# Swapping residues in a nanobody against an Arcanobacterium PTS EIIB protein

The target was a PTS EIIB type-1 domain-containing protein from Arcanobacterium.

Target sequence: MAQAHEELTASSIITACGGLDNLAKVDGAISRIEISVHNIAALDIVRLRAMALSLVIQHNKIQLILGAQAQPLLQELALIVNTEPDD

Starting nanobody, numbered sequentially along the chain: EVKLVESGGGLVQPGGSLRLSCAASGSISSLLLIGWYRQTPGKQRDLVADIFSSGPIRYGDSVKGRFTISRDNTKNTVYLQMNSLKPEDTAVYYCYGFTNNGDEYWGQGTQVTVSS

The predicted pose of the binder on its target:
Amino acid sequence: MAQAHEELTASSIITACGGLDNLAKVDGAISRIEISVHNIAALDIVRLRAMALSLVIQHNKIQLILGAQAQPLLQELALIVNTEPDD
Amino acid sequence: EVKLVESGGGLVQPGGSLRLSCAASGSISSLLLIGWYRQTPGKQRDLVADIFSSGPIRYGDSVKGRFTISRDNTKNTVYLQMNSLKPEDTAVYYCYGFTNNGDEYWGQGTQVTVSS
Repeated sequence: MAQAHEELTASSIITACGGLDNLAKVDGAISRIEISVHNIAALDIVRLRAMALSLVIQHNKIQLILGAQAQPLLQELALIVNTEPDD
Repeated sequence: EVKLVESGGGLVQPGGSLRLSCAASGSISSLLLIGWYRQTPGKQRDLVADIFSSGPIRYGDSVKGRFTISRDNTKNTVYLQMNSLKPEDTAVYYCYGFTNNGDEYWGQGTQVTVSS
């Protein structure tokens, strides 16, 4: 079955995490993206699980296991989230 | 492993009420959340209501104020009380569970039909 019903993009990750205002920090590793959120109840968990090879949630921290796609998405997300003005 | 079994669906007139049950068994202590989604033919499954193990409850916008989710920990069962039912609530209702380690579980679904 194709994964065409859920597009894996920085925009779709942000939306599934409850919007840009819900993202506190983005980190990652070679094969995963780690997102800290302000409100875990804003997560679209079914959608996030569909995007990733695996999804792990501990407290307010989400790990999306994405394999080879992790690095380019992490770079894009980090530019969006980690450089946003505080106001 | 978690197993989810729904019951309580059926045919009801507009304005009526139904109560759905989802019995959870297996390694249920690992559930981060449990709740209900619904699906009409040709559409994606939509959140109806869920409960996080930490306490927060969520409702879909179209059901707020009409539906109430609750949990009975002694029976490991989650309930969906559906009041003021409308024809647009007609759907297959699925119990959904998601664990801390990333496993997801779906029940088999129960049909709810709201019709004169």

All structures and binding effects were computed rather than measured, and may be mistaken.

## Design 1

The starting nanobody, the first template, received F52→R + F98→P. F52 in CDR2 had rested against target I40, A41 and I45, and F98 in CDR3 against target I45, R49, L55 and I57. The predicted result was a large loss in affinity. No reliable binding arrangement emerged. A charge on a nonpolar patch and a backbone-restricting proline were both plausible causes.

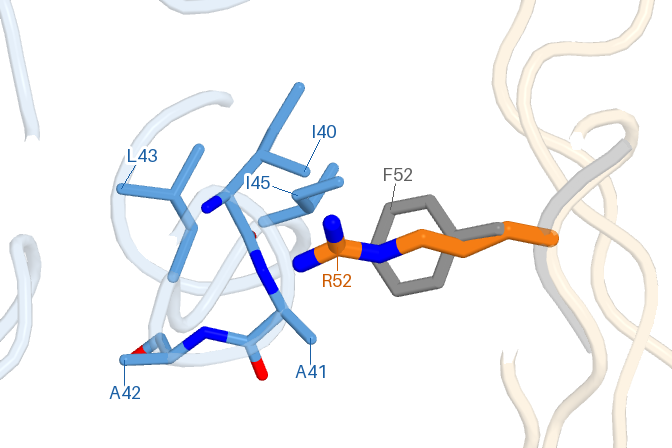
F52→R overlaid on the template's pose near target I40, A41 and I45, with the old side chain gray, the new orange and target residues blue. Each close-up shows one of several predicted models, with close polar atoms joined by dashes; the discussion ignores those that don't recur across predictions.

## Design 2

L32→M + R58→K changed a CDR1 leucine touching target I57 and a CDR2 arginine hydrogen-bonded to the backbone of target A41 and L43. The model suggested that affinity ended far lower, and it could not place the nanobody confidently. Lysine kept the charge but perhaps could not bridge two backbone sites as arginine's forked tip had.

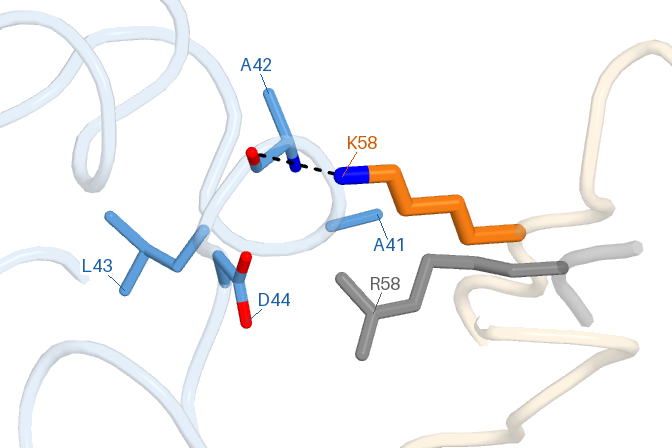
R58→K beside target A41, A42, L43 and D44.

## Design 3

L32→Y + F52→Y put tyrosines where leucine had met target I57 and phenylalanine had covered target I40, A41 and I45. Binding dropped sharply, per the model, and the complex became uncertain. Extra bulk, or hydroxyls buried without partners, may have spoiled the fit.

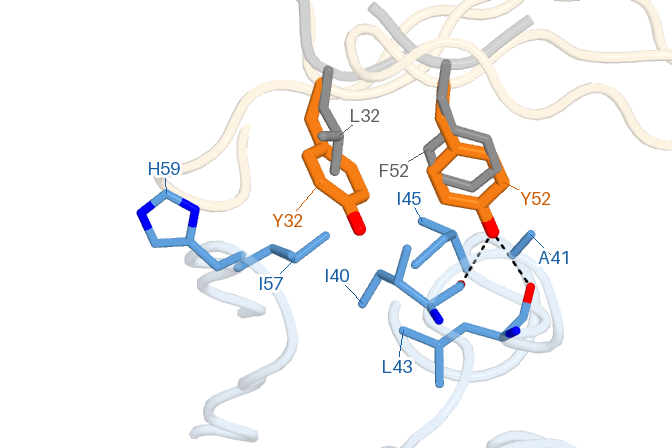
L32→Y + F52→Y with target I40, A41, I45 and I57.

## Design 4

L33→F + F98→V altered two residues sharing target I45: L33 in CDR1, and F98, which also reached target R49, L55 and I57. Compared with the template, the pair was predicted to reduce affinity greatly. No dependable structure resulted. A larger side chain at 33 apparently could not compensate for a smaller one at 98.

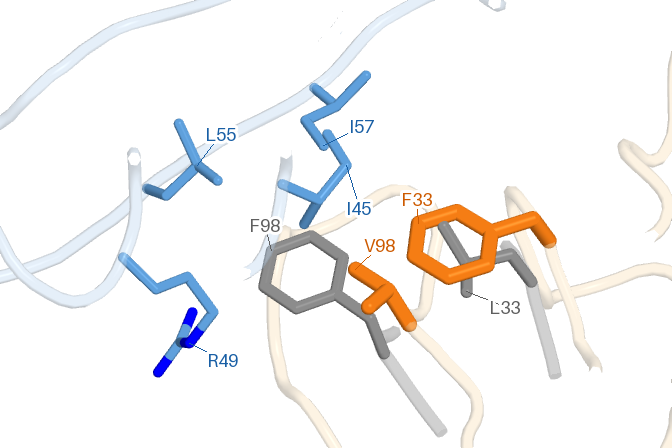
L33→F + F98→V with target I45, R49, L55 and I57.

## Design 5

F52→H + G102→P replaced the ring on target I40, A41 and I45, and a CDR3 glycine that grazed target R49 and L55. With these swaps, the modelled interaction was severely undermined, leaving its geometry unresolved. Histidine may have been too polar, or proline too restrictive for the loop.

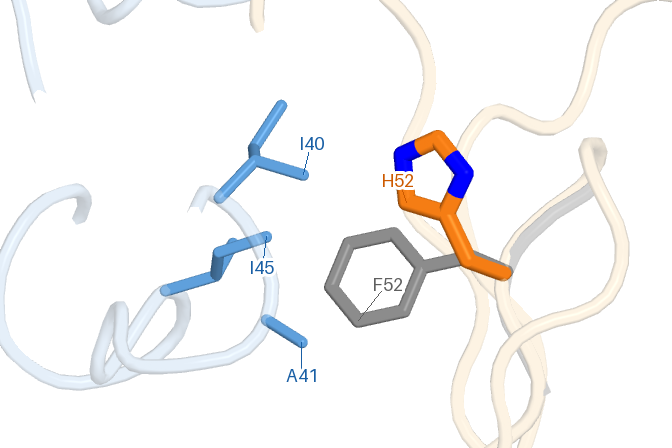
F52→H overlaid on the template's pose near target I40, A41 and I45.

## Design 6

L33→F + F52→L exchanged the side chains at two positions touching target I45, the second also contacting target I40 and A41. In this variant, the computed interaction was greatly weakened, with no trustworthy placement. Composition was unchanged, suggesting that shape at each position mattered beyond overall hydrophobicity.

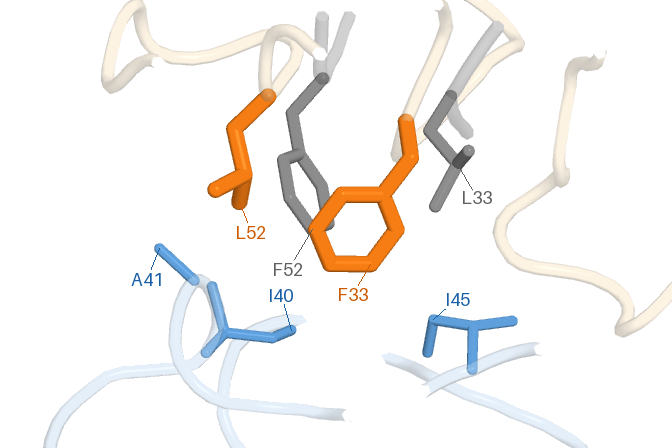
L33→F + F52→L beside target I40, A41 and I45.

## Design 7

L32→W + R58→I replaced the leucine on target I57 and the arginine bonded to target A41 and L43. The prediction read as a steep loss in affinity. New contacts could not be assigned, but isoleucine's side chain cannot donate hydrogen bonds, and tryptophan may have fitted poorly in leucine's space.

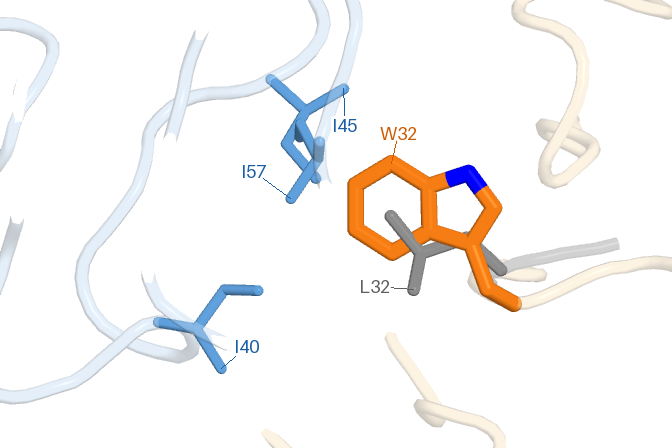
L32→W overlaid on the template's pose near target I40, I45 and I57.

## Design 8

P56→T + N100→S changed a CDR2 proline lying against target A41 and a CDR3 asparagine brushing target V56 and I57. The model put affinity higher than before, and this design became the template.

T56 only skimmed target A41, but S100 and the unchanged G102 formed backbone-to-backbone hydrogen bonds with target I57 and L55, respectively. The smaller serine may have let CDR3 settle along the target's strand, although neither swap was tested alone.

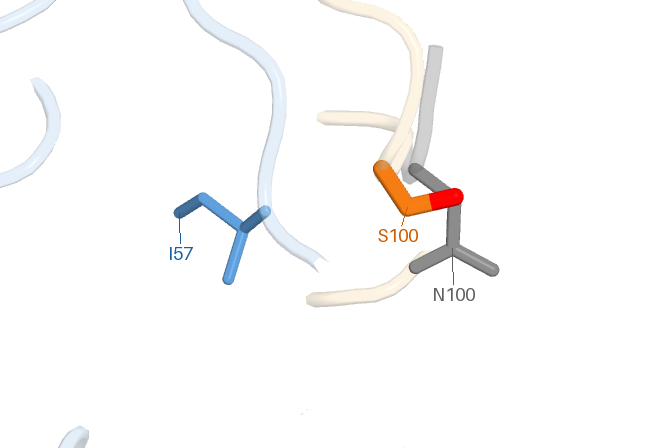
N100→S beside target I57.

## Design 9

Y96→G + G102→D altered CDR3, where Y96 had leaned on target V46 and G102's backbone had hydrogen-bonded to target R49 and L55. Binding fell steeply, according to the model, and no convincing complex formed. Removing the ring probably uncovered target V46, while aspartate may have strained a loop shape suited to glycine.

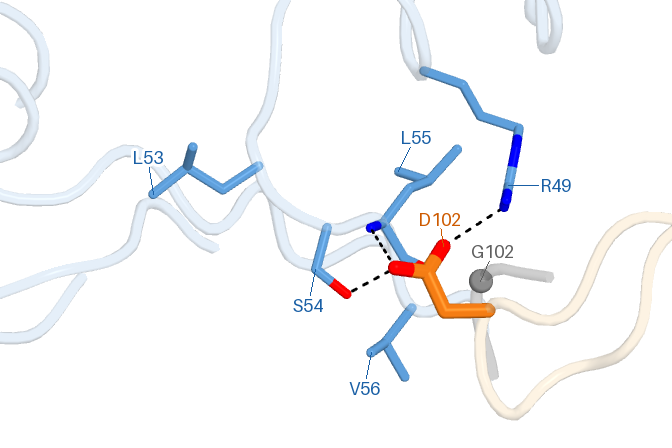
G102→D near target R49, S54 and L55.

## Design 10

F98→Y + N101→T changed the ring against target I45, R49, L55 and I57, and a CDR3 asparagine lightly touching target S54, L55 and V56. Relative to the template, affinity was predicted to be much reduced. The binding geometry was unclear. Position 98 may have lacked room for even a hydroxyl, though branched threonine could also have disturbed the loop.

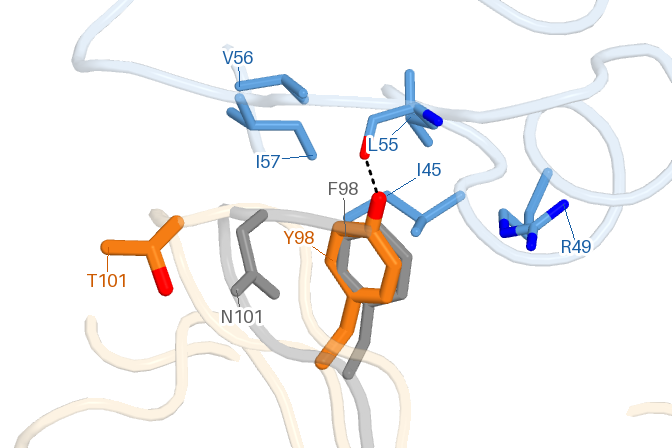
F98→Y + N101→T with target I45, R49, L55, V56 and I57.

## Design 11

F52→I alone replaced the ring spanning target I40, A41 and I45. Owing to this swap, the predicted interaction was undermined.

I52 still met target I40 and A41 but no longer I45. Nanobody T56 settled against target A41, while G102 lost its hydrogen bond to target R49. Phenylalanine's long, flat, nonpolar side chain likely covered the patch more fully.

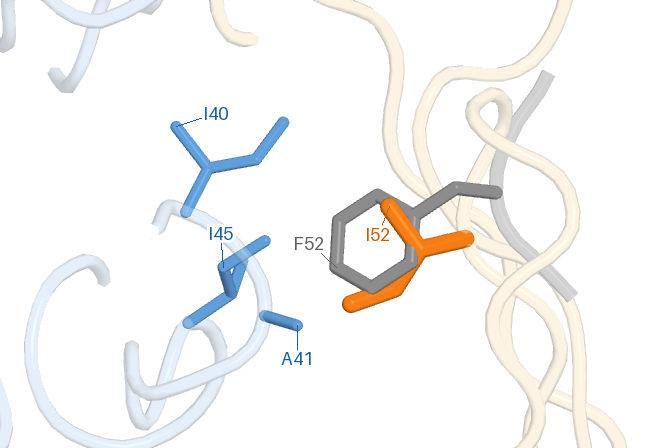
F52→I beside target I40, A41 and I45.

## Design 12

L31→F + E104→D changed a CDR1 leucine with no lasting target contact and a CDR3 glutamate resting against target R49. In this variant, the modelled interaction was strengthened, and both swaps entered the template.

F31 also made no persistent contact, whereas D104 stayed against target R49 and added a salt bridge to it. Meanwhile, target R49 lost its packing with F98 and its hydrogen bond with G102, and target A41 lost its packing with R58. The shorter acid may have positioned its charge well enough to outweigh those losses, though F31 could have contributed indirectly.

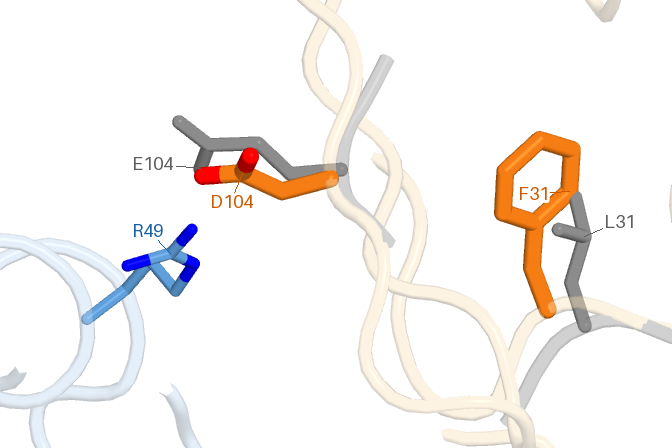
L31→F + E104→D with target R49.

## Design 13

L33→W + F98→W enlarged two residues on target I45, with F98 also contacting target L55 and I57. The computed verdict was a large loss in affinity. The nanobody found no well-defined position, plausibly because two double rings overcrowded the same patch.

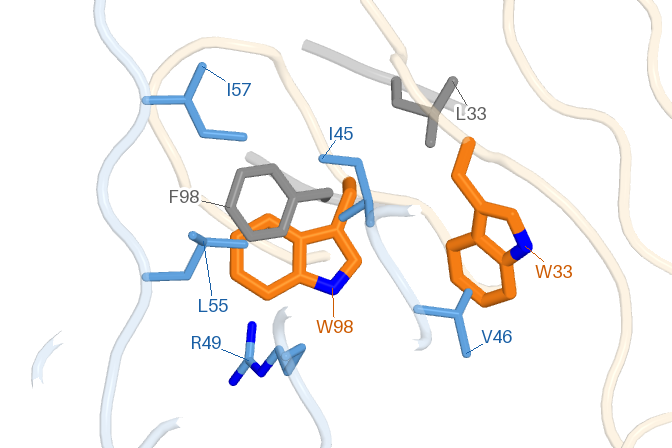
L33→W + F98→W with target I45, V46, R49, L55 and I57.

## Design 14

T99→K changed a CDR3 residue that had no consistent contact with the target. The model suggested that the swap left affinity higher, so it joined the template.

K99 made no lasting contact either. However, neighboring S100 gained another hydrogen bond to the backbone of target I57, and G102 picked up the backbone bond to target L55 also seen in design 8. Lysine may have acted indirectly, favoring a loop shape that paired with the strand.

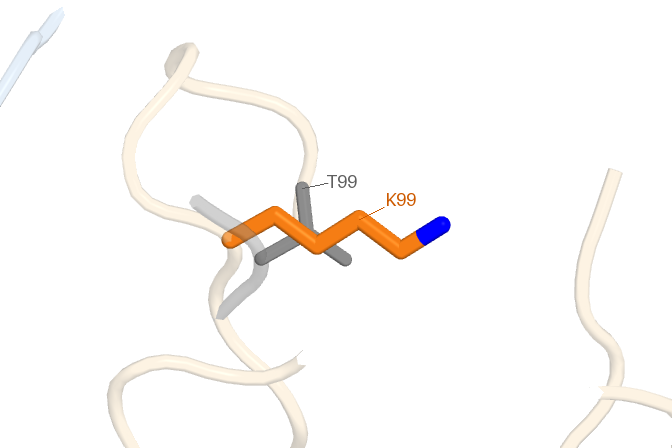
T99→K, with no target residue near enough to draw.

## Design 15

S100→F replaced the serine holding two hydrogen bonds to the backbone of target I57. Binding dropped, per the model. F100 merely brushed target I57, both bonds vanished, and G102 lost its bond to target L55. Like the original asparagine, phenylalanine may have been too large for close backbone pairing.

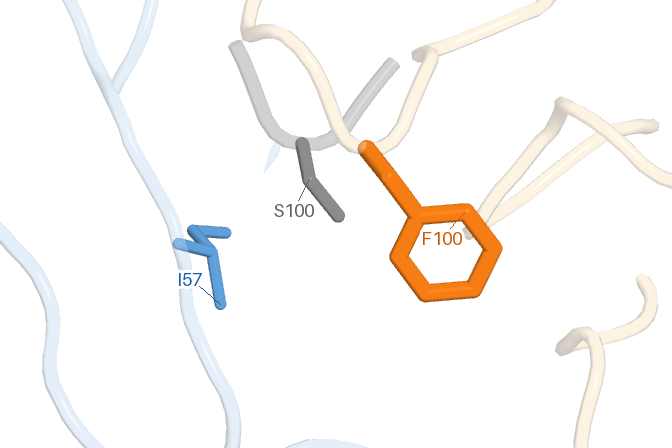
S100→F beside target I57.

## Design 16

Y96→H + F98→Y altered one ring on target V46 and another on target I45, L55 and I57. Against the template, the pair was predicted to cut affinity heavily, and the interface could not be modelled reliably. Both positions stayed aromatic, so added polarity or altered shape probably suited these nonpolar partners poorly.

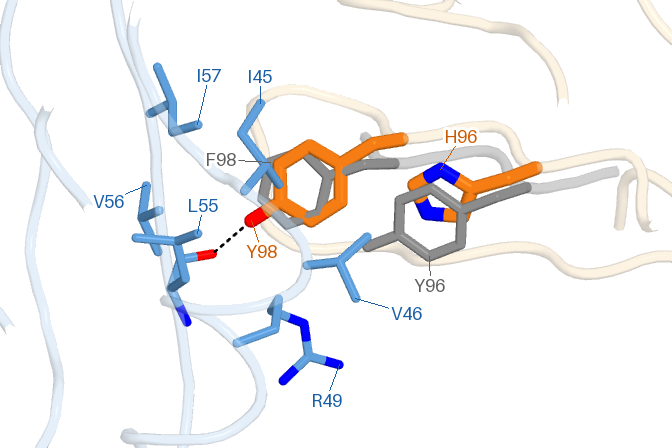
Y96→H + F98→Y with target I45, V46, L55 and I57.

## Design 17

R58→Y + F98→V replaced the arginine bonded to target A41 and L43 and the ring on target I45, L55 and I57. These swaps badly undermined the computed interaction. With no credible complex to inspect, lost hydrogen bonds and a gap left by valine remained possible explanations.

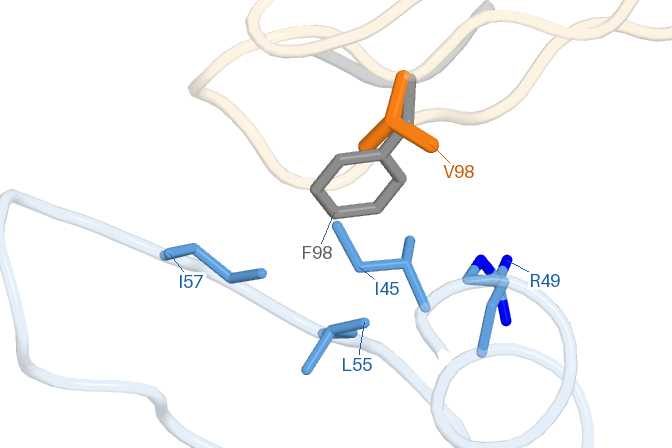
F98→V overlaid on the template's pose near target I45, R49, L55 and I57.

## Design 18

N101→D + G102→S changed the asparagine grazing target S54, L55 and V56 and the glycine paired with the backbone of target L55. In this variant, the predicted interaction was greatly weakened.

D101 skimmed target L55 and V56. S102 kept the pairing, added hydrogen bonds to target R49 and L55, and pressed against target S54, while S100 lost one bond to target I57. These contacts did not explain so large a drop; loop strain or the new charge might have contributed.

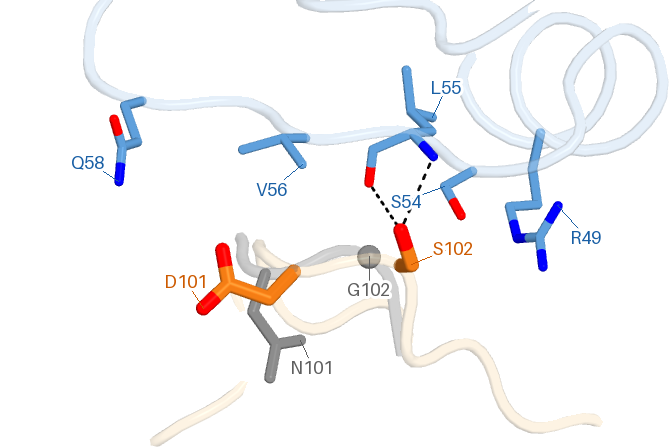
N101→D + G102→S with target R49, S54, L55 and V56.

## The resulting nanobody

Design 14 was the best overall, carrying L31→F + P56→T + T99→K + N100→S + E104→D. It was predicted to bind far better than the starting nanobody, with a confidently modelled interface.

Final sequence: EVKLVESGGGLVQPGGSLRLSCAASGSISSFLLIGWYRQTPGKQRDLVADIFSSGTIRYGDSVKGRFTISRDNTKNTVYLQMNSLKPEDTAVYYCYGFKSNGDDYWGQGTQVTVSS

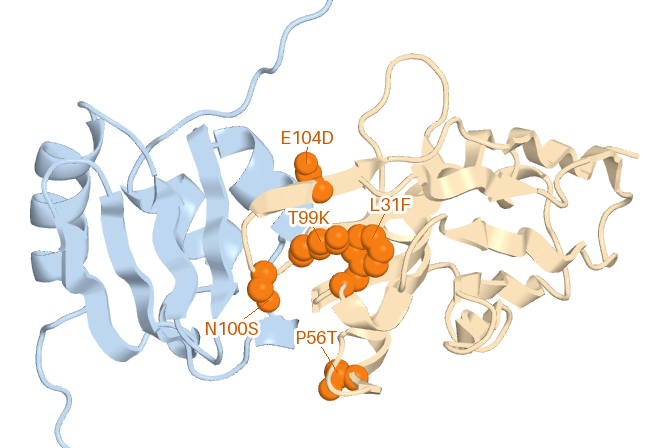
The whole final complex, with the target pale blue, the nanobody pale orange and side chains differing from the start as orange spheres.

## What the predictions favored

The predictions favored keeping a closely fitted hydrophobic core: F52 on target I40, A41 and I45, F98 on target I45, L55 and I57, and L32 and L33 alongside. Aromatic Y96 and framework Y37 and W106 covered target V46, while R58 hydrogen-bonded to the backbone of target A41 and L43. Among these, only F52 was swapped alone, and the framework pair was never varied.

Each predicted gain included a CDR3 swap outside that core. The favored loop had small S100 and G102 pairing with the target's strand, K99 apparently supporting them, and a short acid, D104, facing target R49.

The predictions argued against resizing the core side chains, adding polarity to its rings, replacing R58, or putting larger residues at 100 and 102.